# Mutations in a minibinder designed against DNA polymerase III subunit chi

The starting design was an 80-residue minibinder that rested its second and third helices against DNA polymerase III subunit chi from Comamonadaceae. All structures and binding outcomes here are computer predictions, not measurements.

Target sequence (possibly one domain): MTDIVFHFNATERLTYVCRLLRKAVMTSAQVVVTGSREQLCELDSALWTFSPIDFVPHCDSDADSNLVKKSPVILATSLQELPFSSILLNLSSSIPDGFKQFGRVIEVVSLDEAEKKQARARWKRYSDMGMNMMSHDVGVLCA

Starting design: SERERRRRAREIVREIFAEFVREVREKYGIEMTERELRIMRRAFLRYRDNSREKLRARKEVYVANYPRIRELRRRREAAQ

A model of the two together, with the target as the first chain:
Amino acid sequence: MTDIVFHFNATERLTYVCRLLRKAVMTSAQVVVTGSREQLCELDSALWTFSPIDFVPHCDSDADSNLVKKSPVILATSLQELPFSSILLNLSSSIPDGFKQFGRVIEVVSLDEAEKKQARARWKRYSDMGMNMMSHDVGVLCA
Amino acid sequence: SERERRRRAREIVREIFAEFVREVREKYGIEMTERELRIMRRAFLRYRDNSREKLRARKEVYVANYPRIRELRRRREAAQ
């Protein structure tokens, strides 16, 4: 059974994702991040630069297989043939094919109304599939 | 003992960080500045699990990406 966790009202979506990924790595979690090629390119740059004093180690799923096995964060446009991971972070506007292979899917939604509308559609689809749904209001806990 | 564990941990970090610096030099011909060394040393120690296995994995990811890390961060500093 896959748990679906929505983090909504993130004022800066990309920065919030970087902070989530850093926290996940700090707790020894391995995370696959999926989205469009453009979204993953932006995230790659942000993960190396968002903090003045550190960054989040990661690689693309197309990297050497030994590097992929050793990376705590893997950026992938497709979930096929990936090393097993327990957590998926979805940047796409659609539900990624193969999400059920993960124990947890994280969705991050900004304040943008179009993103909210698309996220509500994904929430309904996940719920209709019988997934365990959870939500977290970032605006209340955001620093 | 906790004192002995801390000493061994520091030795492992020094060893693996030295490997990192050497591998970056050998692979890319890059000599890191003191500022760059400080940033990378901090990046190695940012996380709670600093076992030999985790540090070596981190080293491999950082070596593979070092020219990109350096380029991106230099651009950000120049834009300040």
């Amino acid at each position: 059974m896959t748990d679906i966790v929505f983090h909504f009202n993130a004022t800066e979506r990309l920065t919030y994702v970087c902070r989530l990924l850093r926290k996940a790595v700090m707790t020894s979690a391995q995370v696959v991040v999926t989205g469009s090629r453009e979204q993953l390119c932006e995230l790659d740059s942000a993960l190396w630069t968002f903090s003045p004093i550190d960054f989040v180690p990661h690689c693309d799923s197309d990297a050497d297989s030994n590097l992929v096995k050793k990376s705590p964060v893997i950026l992938a446009t497709s979930l096929q043939e990936l090393p097993f991971s327990s957590i998926l972070l979805n940047l796409s506007s659609s539900i990624p094919d193969g999400f059920k292979q993960f124990g947890r899917v994280i969705e991050v939604v900004s304040l943008d109304e179009a993103e909210k509308k698309q996220a509500r559609a994904r929430w309904k689809r996940y719920s209709d599939m019988g997934m365990n749904m959870m939500s977290h209001d970032v605006g209340v806990l955001c620093a | 003992s906790e004192r002995e564990r801390r000493r061994r941990a520091r030795e492992i970090v020094r060893e693996i960080f030295a490997e990192f610096v050497r591998e970056v030099r050998e692979k890319y011909g890059i000599e890191m500045t003191e500022r760059e060394l400080r940033i990378m040393r901090r990046a190695f120690l940012r996380y709670r699990d600093n076992s030999r296995e985790k540090l070596r994995a981190r080293k491999e990811v950082y070596v593979a990406n070092y020219p990109r890390i350096r380029e991106l961060r230099r651009r950000r500093e120049a834009a300040q």

Binder helix 2 lay along the target loop containing I53, D54 and F55 and reached target V25 and M26. Helix 3 ran from target K70 and L67 across P57 to W48 and D44. Each step was compared with the parent sequence, meaning the best design up to that point.

## Step 1: R68P

R68P appeared strongly unfavorable to predicted binding. In helix 3, R68 had formed a salt bridge with target D44 and a hydrogen bond with S45. The variant could not be placed reliably on the target, probably because proline both removed the charge and disrupted the helix.

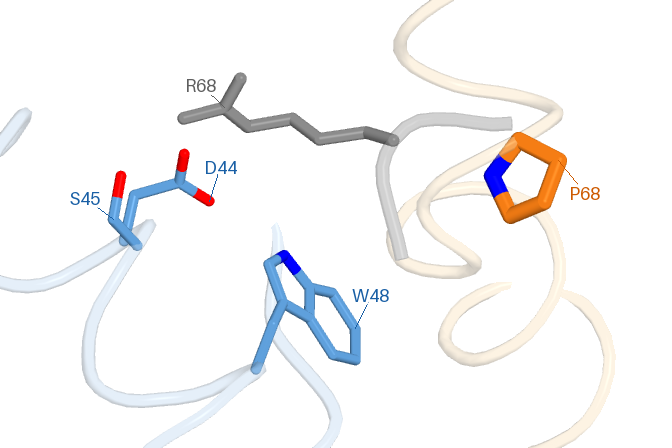
R68P near target D44, S45 and W48, with the variant overlaid on the parent's pose (old side chain gray, new orange, target residues blue). These views use one predicted model apiece and draw its polar contacts as dashes; the text counts only contacts that most of the models share.

## Step 2: R46L/R68F

R46L/R68F was evaluated, and the prediction was markedly unfavorable. In helix 2, R46 had touched target M26 and paired with D54, despite lying near the positive R22; leucine kept only a contact with D54. F68 lay against target W48 in place of the bonds to D44 and S45. Losing both salt bridges was a plausible cause, although the two effects could not be separated.

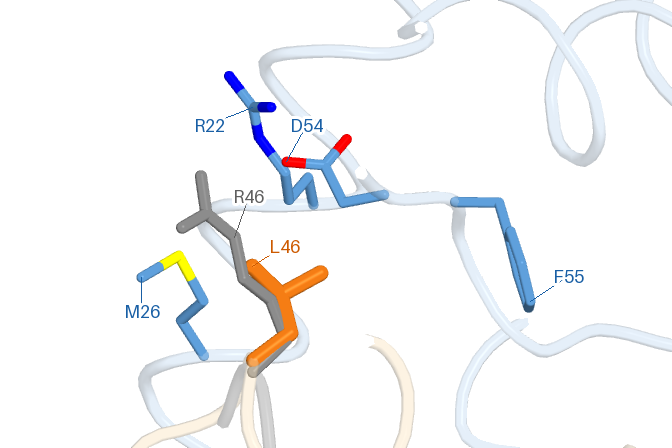
R46L beside target R22, M26, D54 and F55.

## Step 3: I39A

For I39A, predicted binding went up. Both side chains touched target F55 from helix 2, and binder Y62 gained a hydrogen bond to the F55 backbone. The smaller alanine may have let the helices settle more comfortably around the ring. I39A was carried forward.

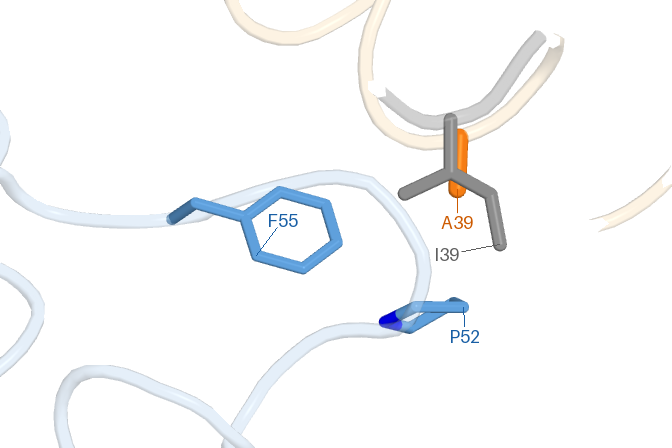
I39A beside target P52 and F55.

## Step 4: A57S

A57S seemed favorable to binding in the prediction and joined the parent sequence. Serine, like alanine, rested against target K70 from helix 3. Elsewhere, binder N50 gained hydrogen bonds to the backbone of target V25 and M26, and binder K54 reached target S28, while R68 and L72 left target S45. The benefit may have come from a small shift in seating.

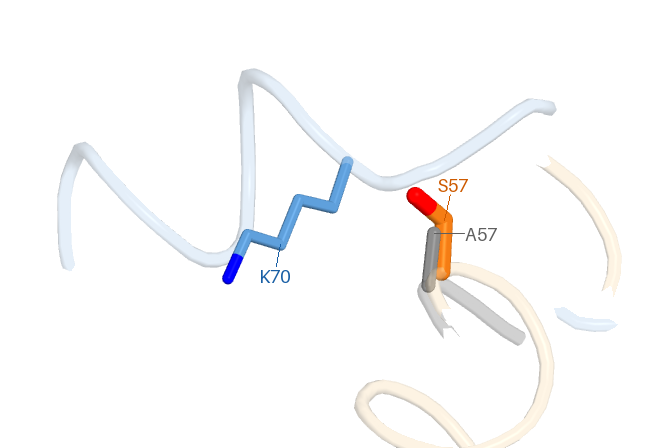
A57S beside target K70.

## Step 5: V61N

V61N was assessed, and its computed effect on binding was strongly unfavorable. In helix 3, valine had nestled among target P57, H58, L67 and S71. Asparagine hydrogen-bonded to S71 and the H58 backbone but lost L67, and binder N50 lost its bonds to target V25, M26 and S28. The new polar bonds apparently could not replace a snug nonpolar fit.

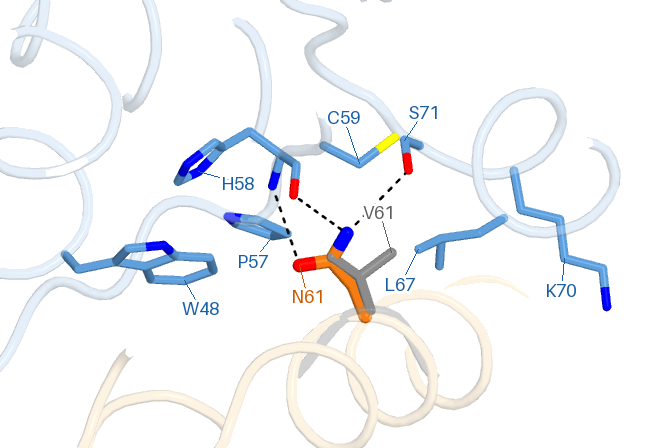
V61N among target W48, P57, H58, L67, K70 and S71.

## Step 6: A43M

With A43M, predicted binding fell sharply. Alanine in helix 2 had touched target F55, whereas methionine also reached D54, and the N50 hydrogen bonds again disappeared. The longer side chain probably crowded the target loop and displaced the binder.

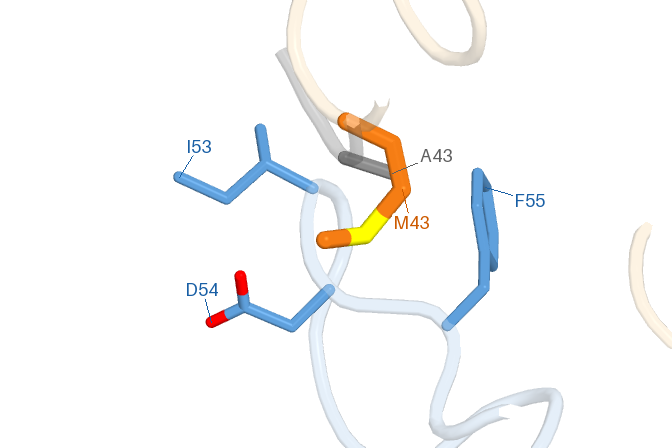
A43M beside target I53, D54 and F55.

## Step 7: R73L

R73L appeared highly unfavorable to modelled binding. From helix 3, R73 had hydrogen-bonded to the backbone of target W48, S51, P52 and D54 and touched T49, P52 and F55. Leucine retained only F55, and binder A39 lost its contact with that ring. Arginine can donate hydrogen bonds to several backbone carbonyls at once, which likely anchored the binder on this loop.

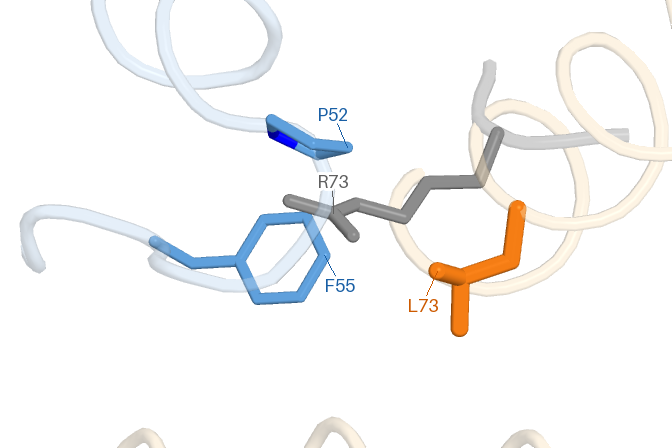
R73L near target P52 and F55, with the parent binder overlaid on the new pose.

## Step 8: E60K

E60K was tested, and the prediction for binding was very unfavorable. E60 in helix 3 had formed a salt bridge with target K70. Lysine touched target L67 instead, and the N50 hydrogen bonds were lost. The reversal presumably turned attraction to K70 into repulsion.

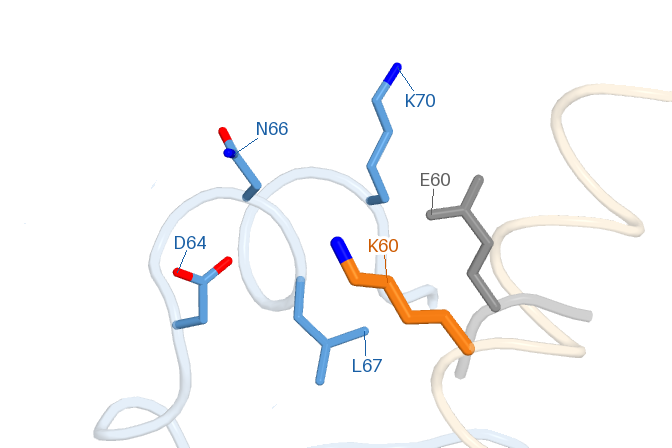
E60K near target D64, N66, L67 and K70.

## Step 9: A39I/N65S

For A39I/N65S, predicted binding was down. The restored isoleucine still touched target F55, and serine in helix 3 still touched target W48, but N50 lost its hydrogen bonds. The decline agreed with the earlier preference for alanine at position 39, leaving the effect of N65S unknown.

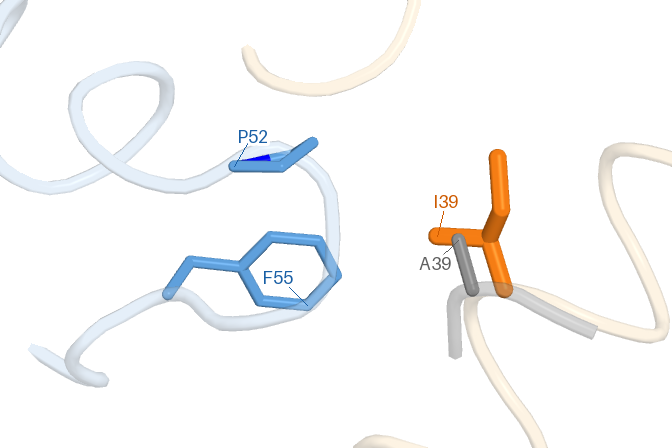
A39I beside target P52 and F55.

## Step 10: K54E/Y62F

K54E/Y62F, both in helix 3, seemed favorable to computed binding, and the pair was retained. Binder K54 had touched target S28 and bonded to its backbone; glutamate bonded to its side chain. F62 kept the tyrosine's contacts with target W48, F55 and P57 without the hydrogen bond to F55, and V61 gained contact with target K70. The hydroxyl thus looked dispensable in this nonpolar patch, but neither mutation could be credited alone.

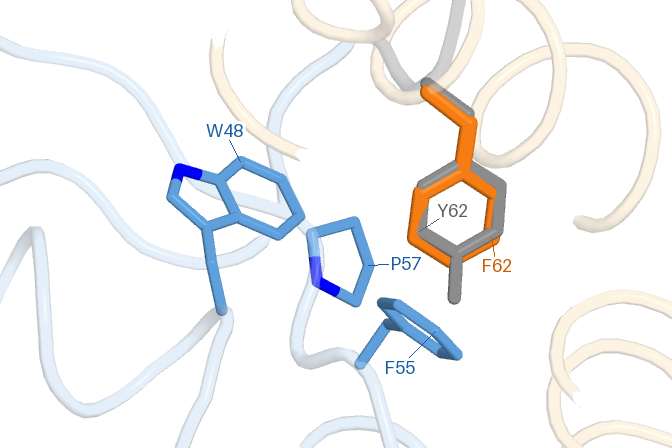
Y62F among target W48, F55 and P57.

## Step 11: R46F/R73L

R46F/R73L was evaluated, and its predicted effect was strongly unfavorable. F46 lay against target R22, M26 and D54 but could not form the salt bridge, while L73 again gave up the backbone hydrogen bonds. Because R73L alone had caused a large drop, the result said little about F46.

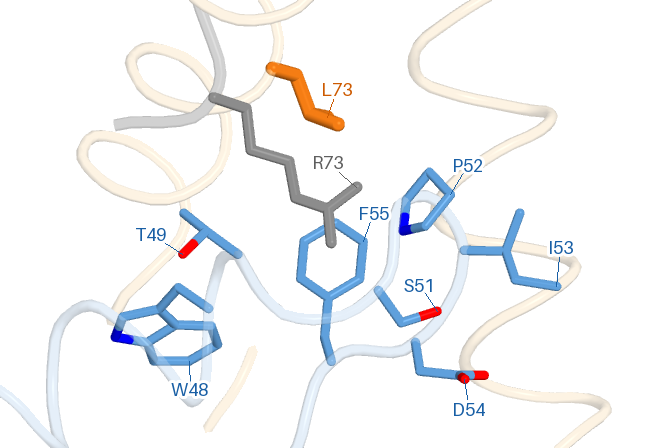
R73L beside target W48, T49, S51, P52, I53, D54 and F55.

## Step 12: Y47W/R76S

With Y47W/R76S, modelled binding decreased. In helix 2, tryptophan kept the tyrosine's contacts with target V25 and P57 but lost M26 and the hydrogen bond to the F55 backbone. In helix 3, serine touched target T49 without the arginine's hydrogen bond. Binder R46 also lost contact with target R22 and M26. The larger ring may have fitted poorly, though either mutation could have been responsible.

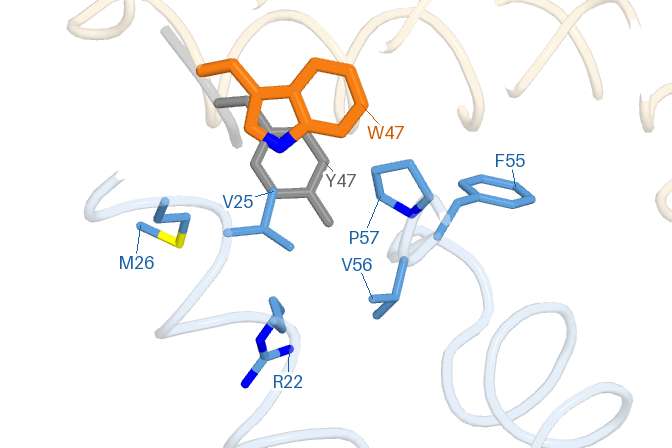
Y47W near target R22, V25, M26, F55, V56 and P57.

## Step 13: S57N

S57N appeared inconsequential for predicted binding, so serine was kept. Asparagine maintained the contact with target K70, although binder V61 lost its own. The site seemed to accept either small polar side chain.

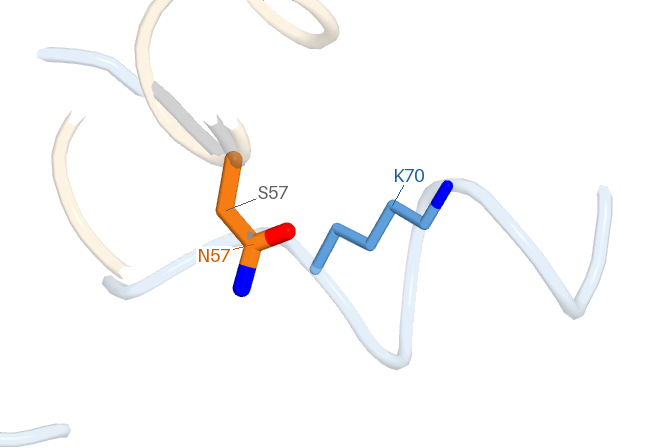
S57N beside target K70.

## Step 14: R42N

R42N was assessed, and the computed effect was neutral. In helix 2, asparagine preserved the arginine's contact with target I53 and added a hydrogen bond to its backbone. Neither the charge nor the extra bond seemed to matter much, and the parent sequence was unchanged.

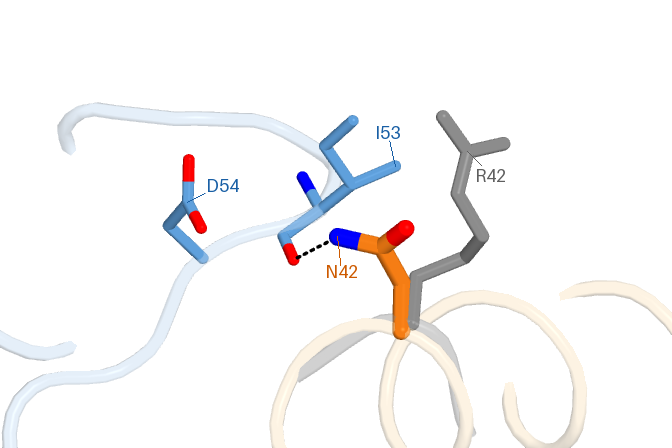
R42N beside target I53 and D54.

## Step 15: R73F

For R73F, predicted binding declined. Phenylalanine touched target F55 but made none of the arginine's backbone hydrogen bonds, and binder A39 and A43 lost contact with F55. As with leucine, nonpolar contact was apparently an inadequate substitute for the polar network.

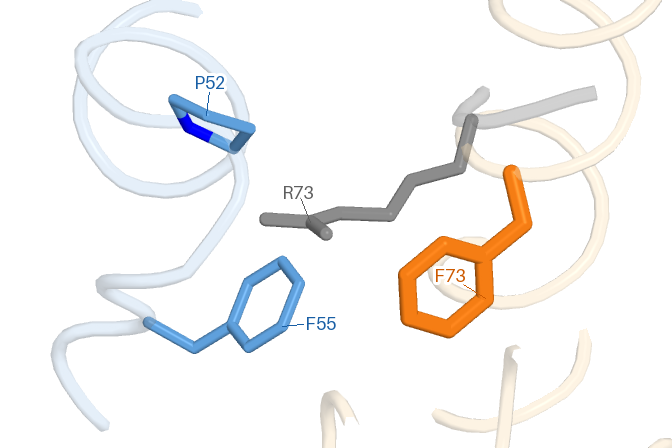
R73F near target P52 and F55, with the parent binder overlaid on the new pose.

## Step 16: R68K

R68K seemed to make little difference to predicted binding and was not adopted. Lysine preserved the salt bridge with target D44, suggesting that either basic side chain could serve here.

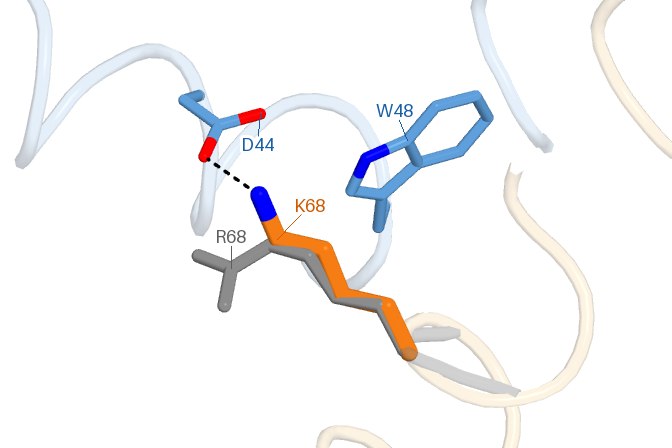
R68K beside target D44 and W48.

## Step 17: R46G/E54K

R46G/E54K was evaluated, and the prediction was strongly unfavorable. Glycine formed a backbone hydrogen bond with target R22 but lost the M26 contact and the D54 salt bridge. Binder K54 made no lasting contact in place of the bond to target S28, and N50 lost its hydrogen bonds. Since earlier parent sequences had carried K54, the helix-weakening glycine was the likelier cause, although it was not tested alone.

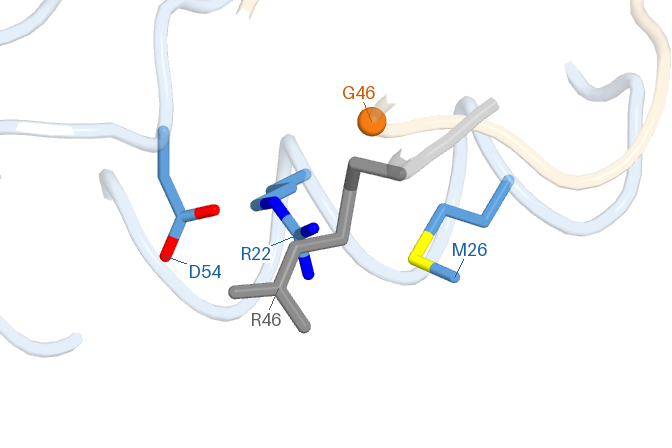
R46G near target R22, M26 and D54.

## The resulting design

The best design emerged from step 10 and carried I39A/K54E/A57S/Y62F. Its interface was modelled with confidence, and its predicted binding was far better than that of the starting design.

Final design: SERERRRRAREIVREIFAEFVREVREKYGIEMTERELRAMRRAFLRYRDNSREELRSRKEVFVANYPRIRELRRRREAAQ

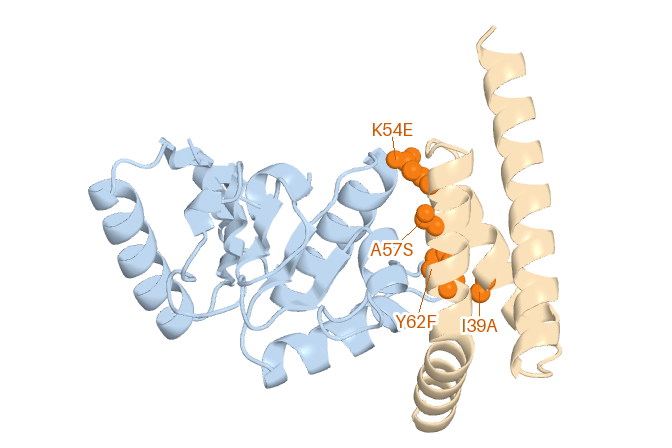
The final complex, with the target pale blue, the binder pale orange and side chains that differ from the start as orange spheres.

## What the target wants from a binder

The predictions favored close nonpolar packing over target W48, F55 and P57. Binder positions 39 and 43 did best as alanine beside F55, and position 61 as valine against P57 and L67. Position 62 supplied an aromatic ring, with I69 also covering W48 and F55. Y47 bridged target V25, M26 and P57, although its importance was not isolated.

Around this core, the predictions favored arginine at binder position 73 to hold the target backbone between W48 and D54, glutamate at 60 opposite target K70, and arginine or lysine at 68 opposite target D44. R46, paired with target D54, also appeared worth keeping, though it was only changed alongside other mutations. Position 57 suited serine or asparagine, and position 42 tolerated arginine or asparagine. Hydrogen bonds from binder N50 to target V25, M26 and S28 accompanied the better designs and often vanished in poorer ones.

The predictions argued against extra bulk at binder positions 39 and 43, a polar amide at 61, positive charge at 60, nonpolar replacements at 73 and proline within the contacting helix. Added hydrogen bonds brought no predicted gain when they came at the expense of a good nonpolar fit.